Student: What is the target, and where is its site?

Tutor: It is a putative CheW from Geobacteraceae, possibly just one domain. The site spans a helix around Glu136 and the neighbouring strands and loops. Every structure and binding effect here is computed, not measured.

Student: Here is the target sequence: MKDGTKRLLIFNVQERRYALGLQDVAEVMEPPPTFPIPRAPGWFKGVMNFHGSLVSVLDLAKFLKIGSAVRPGKVLVLDRCIASLALMVDRVETIVSDDNVLGEVAGSEPMVAKVLNTADGEVKLLAVEALLAELEETMNREV

The starting binder is a nanobody, numbered sequentially rather than by an antibody scheme: DVQLQASGGGSVQAGGSLRLSCVASQNLSNFISMGWYRQVPGSQRERVALILGSRITYAGSVEGRFTISRDNAKNSIYLQMNNLKPEDSAVYYCRAFMFGIYWGQGTQVTVSS

Modelled complex:
Amino acid sequence: MKDGTKRLLIFNVQERRYALGLQDVAEVMEPPPTFPIPRAPGWFKGVMNFHGSLVSVLDLAKFLKIGSAVRPGKVLVLDRCIASLALMVDRVETIVSDDNVLGEVAGSEPMVAKVLNTADGEVKLLAVEALLAELEETMNREV
Amino acid sequence: DVQLQASGGGSVQAGGSLRLSCVASQNLSNFISMGWYRQVPGSQRERVALILGSRITYAGSVEGRFTISRDNAKNSIYLQMNNLKPEDSAVYYCRAFMFGIYWGQGTQVTVSS
């Protein structure tokens, strides 16, 4: 779509509303079986097989330090061009057009780019690049 | 499991060039990040270059002189090091991040005045 309209995927983690650009998400799926990795940090759930490739699964609630994943949950697989990473979230609400965003302010929380005002309330736009950078930095400190 | 094999070190005169290679035992697309680190005895390993998703970053001390690259078909990443200085002498390690941090064996780079 070349008219500048963006779509946002709205999802929940521990009763908080987040958004991702829909183009950043390759697939929303039910949590698949994962292969556990000994001694991985608690916020990694494991590895899943995604169309023949291995993808790491992150418990987003644990990584954000706001709780733990709620079962059964949903998995948001990121576009491969972004990272070999999937996010476990509590549920997916809806998809909205960014034309329906009534206002925005800069985010003050880590990994939140903006807080968007929509007709159904505020959502926190997740800054994917900041999420990846924080993930990398956290793993470096644990080495 | 993940195995990384680094190679390409050696001795060169200041101003010279070297190219380091690192072969991974898995598809590079399975990693969240890949990079090169270096260590001088008695110091901690320092990040030299990092590929994180689609972005590449360098330590300030090597920017403009070193270039990291990848070849997915060969499961390899490279570090082209140009205009080498004695301060670049170190053991160089490749590193990959998937669920944990995986290190290759070091390859020695020695730059003489």

Could F97Y cost the binder some of its predicted grip?

Tutor: Yes, the grip loosens. The binder's Phe97, in CDR3, rests against the target's Phe44, Leu135 and Met139. Tyrosine keeps those contacts and adds Glu136, which the binder's Leu52 stops touching. A hydroxyl may sit poorly in this greasy patch, so the starting design remains the incumbent.

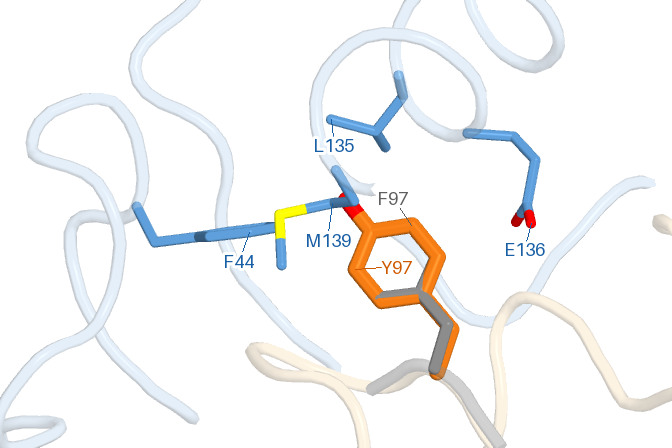
F97Y beside the target's Phe44, Leu135, Glu136 and Met139, with the old side chain gray, the new orange and target residues blue. These views use one predicted model apiece and draw its polar contacts as dashes; only those that persist from model to model count as bonds in the text.

Student: Is predicted binding worse or better with G53S+F99I?

Tutor: Far worse, with no reliable pose. In the incumbent, CDR2's Gly53 grazes the target's Ile82, and CDR3's Phe99 lies against its Ile37 and Val47. Without new contacts to inspect, the cause is unclear.

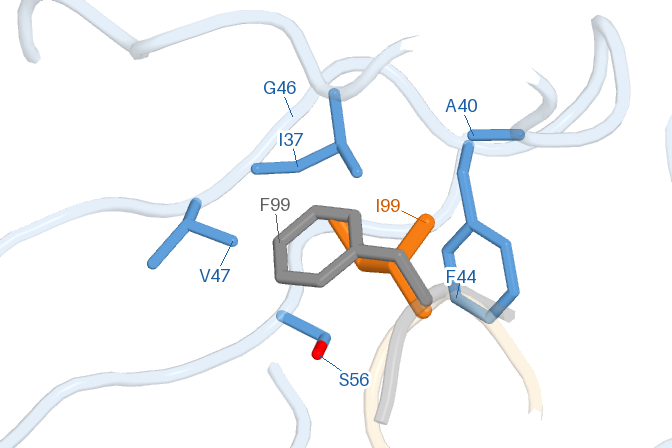
F99I with the target's Ile37, Phe44, Val47 and Ser56.

Student: Is I32Q+M98V a predicted improvement or regression over the incumbent?

Tutor: A large regression, with no dependable placement. CDR1's Ile32 normally brushes the target's Phe44, Leu85 and Leu135, while CDR3's Met98 meets its Val47 and Leu54. Added polarity or shortened reach could each hurt among these hydrophobic residues.

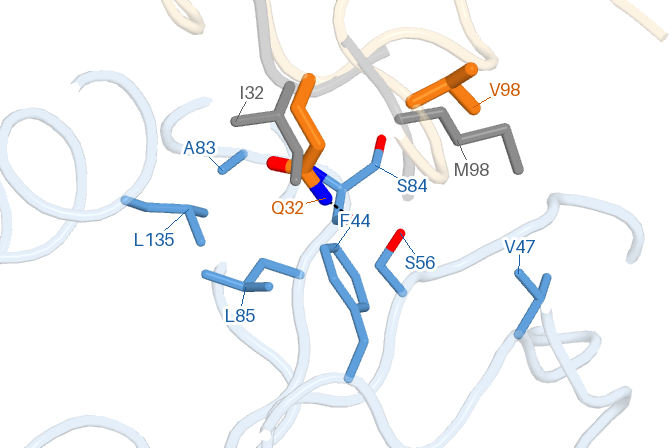
I32Q+M98V with the target's Phe44, Val47, Leu85 and Leu135.

Student: Could N30T+G53Y+F99R weaken the modeled grip?

Tutor: Yes, severely, leaving no trustworthy pose. The mutant replaces CDR1's Asn30, which touches the target's Leu54, adds bulk at position 53 and puts a charge where Phe99 meets hydrophobic residues. Any of these could be responsible.

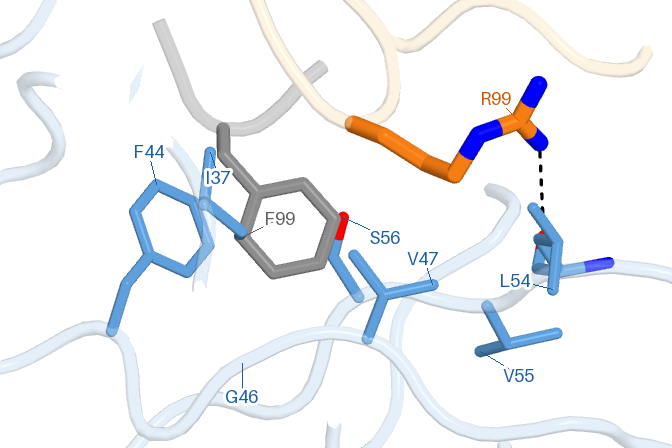
F99R with the target's Ile37, Phe44, Val47 and Leu54.

Student: Does binding come out worse or better with I32F+F99N?

Tutor: Worse, by prediction. Phe32 makes fuller contact than isoleucine, meeting the target's Ala83, Leu85, Leu132 and Leu135. Asn99 still touches the target's Ile37 and Val47, but a small amide may suit them poorly. The two effects cannot be separated.

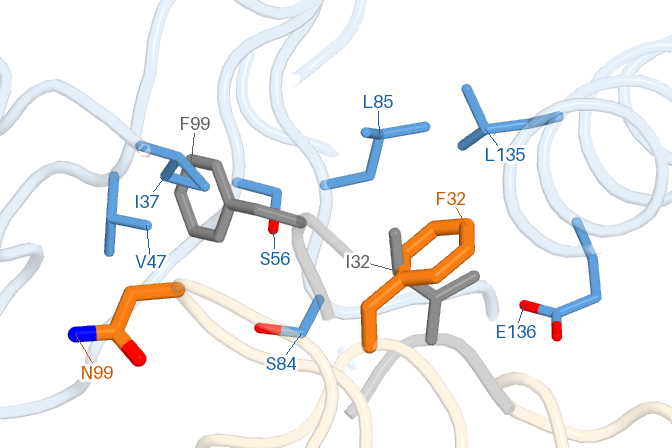
I32F+F99N with the target's Ile37, Val47, Leu85 and Leu135.

Student: Is S29T+L52Q+R95A expected to be an improvement or a regression?

Tutor: A regression. In CDR1, Thr29 gains a backbone hydrogen bond to the target's Ser84, but CDR2's Gln52 keeps only Leu132, losing Glu136. Removing CDR3's Arg95 costs a salt bridge to Glu136 and a hydrogen bond to Asn140. The binder's Ser33 and Arg47 also release Glu136 and Glu137, respectively. Although its Tyr37 picks up Glu136, the thinner polar network probably matters.

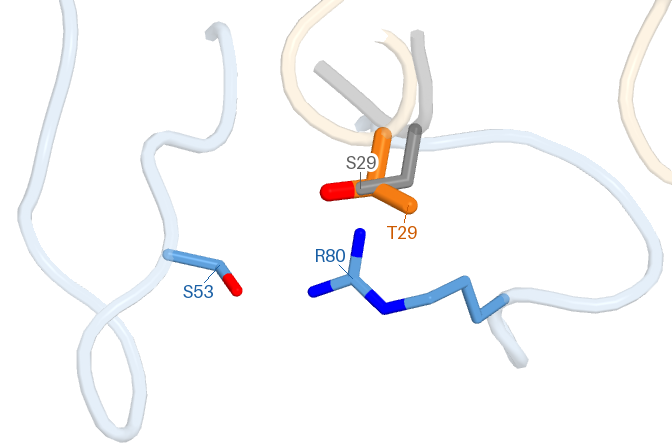
S29T with the target's Ser53 and Arg80.

Student: Could S29M+R95I+F97V cost some predicted grip?

Tutor: Yes, a great deal. Met29 gains backbone hydrogen bonds to the target's Arg80 and Ser84, but Ile95 loses arginine's links to the helix, and Val97 retains only Met139. Other binder residues find new contacts, apparently too little to replace the charge and the ring.

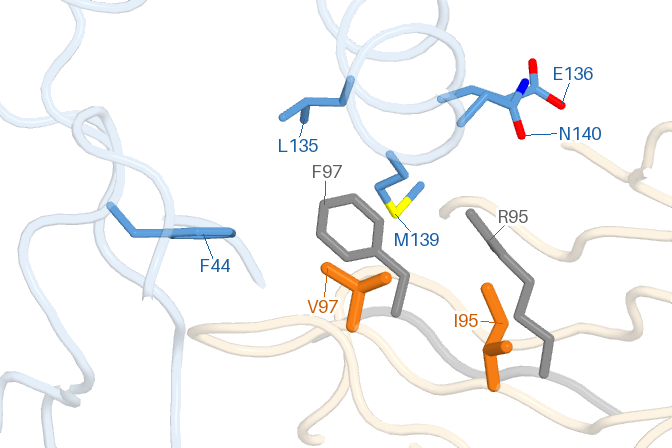
R95I+F97V with the target's Phe44, Leu135, Glu136, Met139 and Asn140.

Student: Is modeled binding worse or better with S54R+F99I+G100I?

Tutor: Better, and this becomes the incumbent. CDR2's Ser54 only skims the target's Cys81 and Ile82, whereas arginine forms a salt bridge with Glu129. Ile99 keeps Ile37 and Val47 and adds Ala40, Phe44, Gly46 and Ser56. Ile100 covers Ile37 and Ala40, where glycine offers no side chain. Branched hydrocarbons seem to fit here, though credit is shared, and F99I's poor showing alongside G53S suggests context matters.

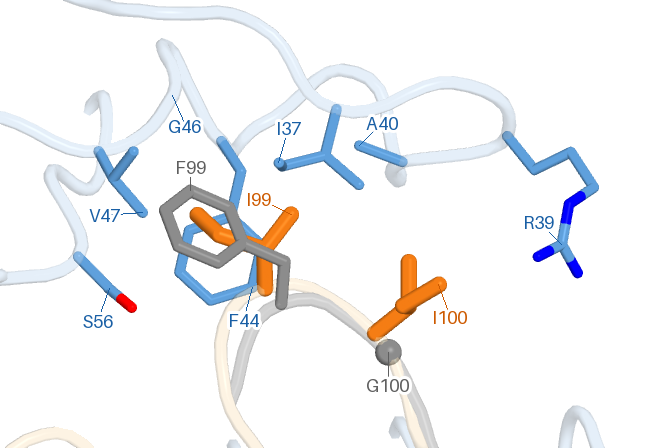
F99I+G100I with the target's Ile37, Ala40, Phe44 and Val47.

Student: Is R54V+I99Y+I100E an improvement or a regression?

Tutor: A predicted regression. Val54 gives up the salt bridge, Tyr99 retains only the target's Ile37 and Val47, and Glu100 merely brushes Arg39 and Met139. Undoing those recent gains probably explains it.

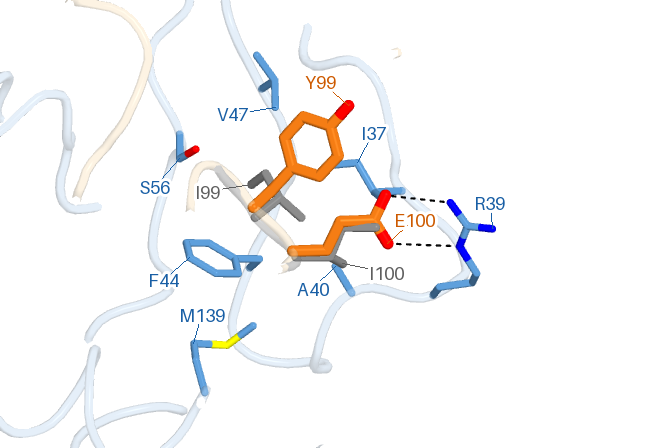
I99Y+I100E with the target's Ile37, Arg39, Ala40 and Val47.

Student: Could F31Y loosen the computed grip?

Tutor: Yes, it loosens. Either ring at this CDR1 position scarcely reaches the target's Ser84, so the contacts do not explain why.

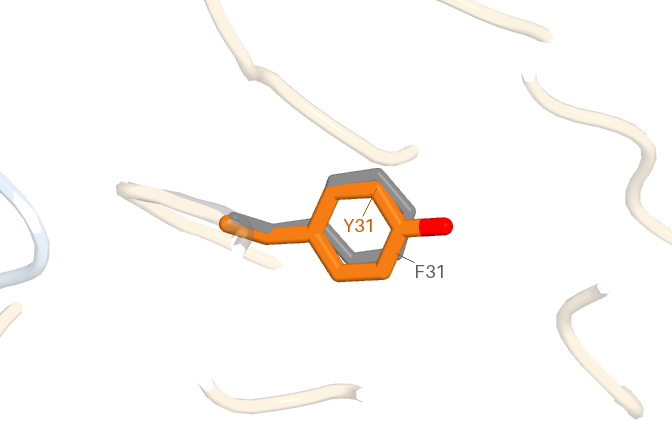
F31Y, with no target residue close enough to draw.

Student: Is predicted binding worse or better with I100L?

Tutor: Neither; it is about unchanged, and Ile100 stays. Leucine covers the target's Ile37 and Ala40 too, although the binder's Arg47 loses its bridge to Glu137. Either hydrophobic shape seems acceptable.

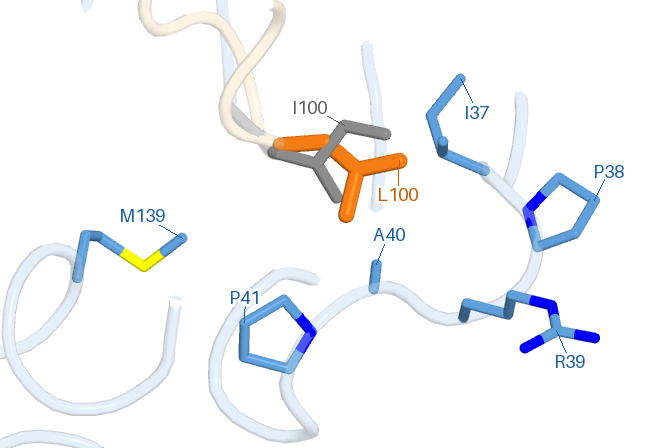
I100L with the target's Ile37, Pro38, Ala40 and Pro41.

Student: Does N30Q+L50I+L52I improve on the incumbent or regress?

Tutor: It regresses in the prediction. Gln30 preserves asparagine's hydrogen bonds to the target's Leu54 and Ser84. Both CDR2 isoleucines still touch Glu136, with Ile52 also on Leu132, and the binder's Arg54 adds a backbone hydrogen bond to Cys81. These contacts leave the loss unexplained.

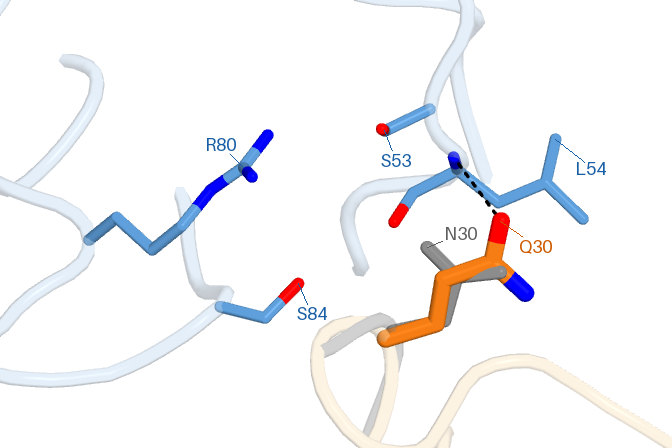
N30Q with the target's Ser53, Leu54, Arg80 and Ser84.

Student: Could G53S+R55K cost the binder any predicted grip?

Tutor: No, the grip tightens, and both mutations carry forward. Ser53 hydrogen-bonds to the target's Glu129 and Ile82 backbone, where glycine only grazes the surface. Lys55 just brushes Glu129, replacing an arginine that has no steady contact in the incumbent. The hydroxyl is a plausible contributor, but it is not isolated, and the earlier G53S mutant fares badly in another background.

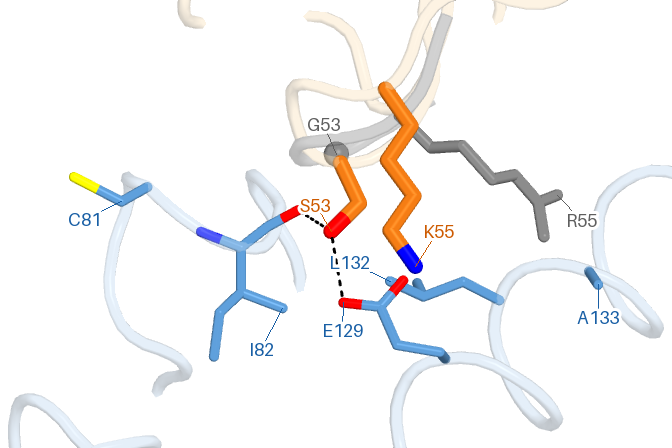
G53S+R55K with the target's Cys81, Ile82 and Glu129.

Student: Is binding expected to be worse or better with S33T+F97D?

Tutor: Much worse, with no credible pose. CDR1's Ser33 normally hydrogen-bonds to the target's Glu136. Threonine keeps a hydroxyl, but aspartate brings negative charge to Phe97's hydrophobic patch beside that glutamate, making it the likelier culprit.

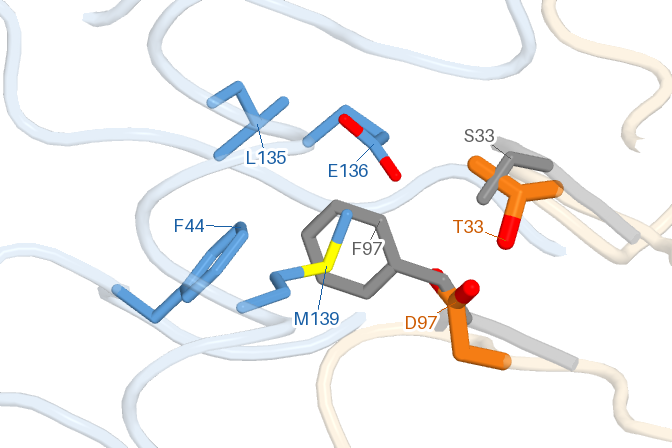
S33T+F97D with the target's Phe44, Leu135, Glu136 and Met139.

Student: Is I32V+S33G+R54H a modeled improvement or regression?

Tutor: A large regression, and the placement is again uncertain. The incumbent's Ile32 now leans on the target's Phe44, and its Arg54 on Cys81. Shortening both while removing Ser33's hydroxyl may strip away too much support.

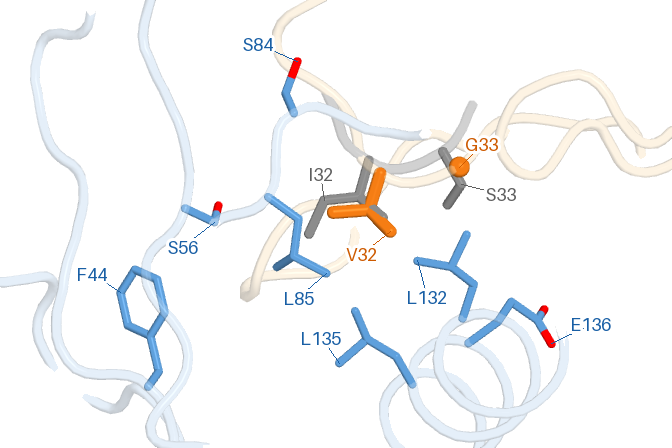
I32V+S33G with the target's Phe44, Leu85, Leu135 and Glu136.

Student: Could I101N weaken the predicted grip?

Tutor: No, it tightens, giving a new incumbent. CDR3's Ile101 simply rests on the target's Met139; asparagine keeps that contact and hydrogen-bonds to its backbone. The framework's Tyr37, Arg45 and Trp103 also settle against the target's Val143, though Arg95 loses its hydrogen bond to Asn140. The amide may anchor this end of the helix.

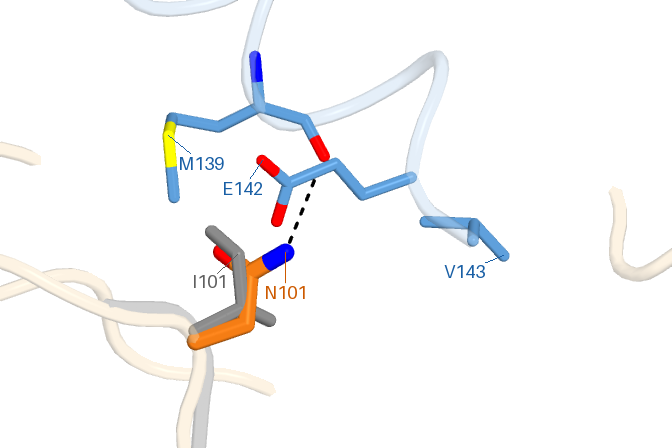
I101N with the target's Met139, Glu142 and Val143.

Student: Is computed binding worse or better with N101V?

Tutor: Worse, so Asn101 stays. Valine touches the target's Met139 but cannot make that hydrogen bond. The binder's Tyr37 and Arg45 leave Val143, and its Ile32 leaves Phe44. Both isoleucine and valine trail asparagine, suggesting that the amide matters.

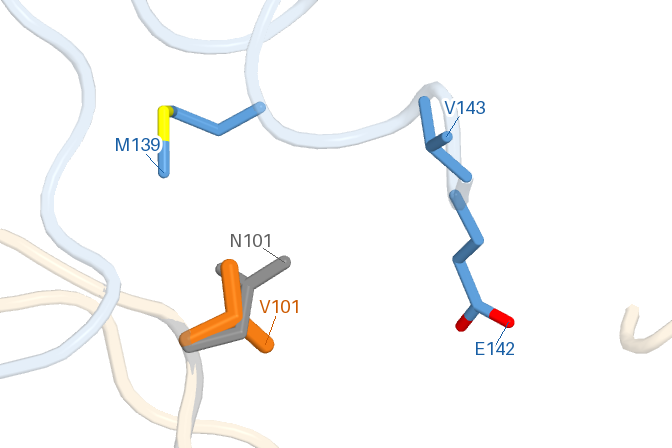
N101V with the target's Met139, Glu142 and Val143.

Student: Which design is best overall?

Tutor: The one carrying G53S+S54R+R55K+F99I+G100I+I101N, predicted to bind far better than the start, with a confidently modeled interface: DVQLQASGGGSVQAGGSLRLSCVASQNLSNFISMGWYRQVPGSQRERVALILSRKITYAGSVEGRFTISRDNAKNSIYLQMNNLKPEDSAVYYCRAFMIINYWGQGTQVTVSS

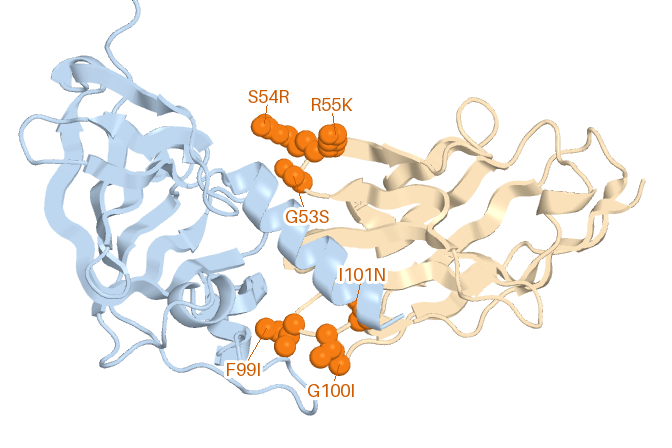
The final complex, with the target pale blue, the binder pale orange and side chains differing from the start as orange spheres.

Student: What does this target want from a binder?

Tutor: The predictions favor a hydrophobic CDR3 core: Phe97 against the target's Phe44, Leu135 and Met139, Ile99 among Ile37, Phe44 and Val47, and isoleucine or leucine at 100 over Ile37 and Ala40. The binder's Ile32, Leu52 and Met98 add nonpolar support.

Around that core, they favor polar partners. The binder's Ser33, Arg47 and Arg95 hold the target's Glu136, while Asn30, Ser53 and Asn101 bond to its backbone at Leu54, Ile82 and Met139.

They disfavor tyrosine at binder positions 31 and 97, and isoleucine or valine at 101. Mutants that put charge into the core, shrink Phe97 or remove Arg95 also fare poorly, though that evidence comes from combined mutations.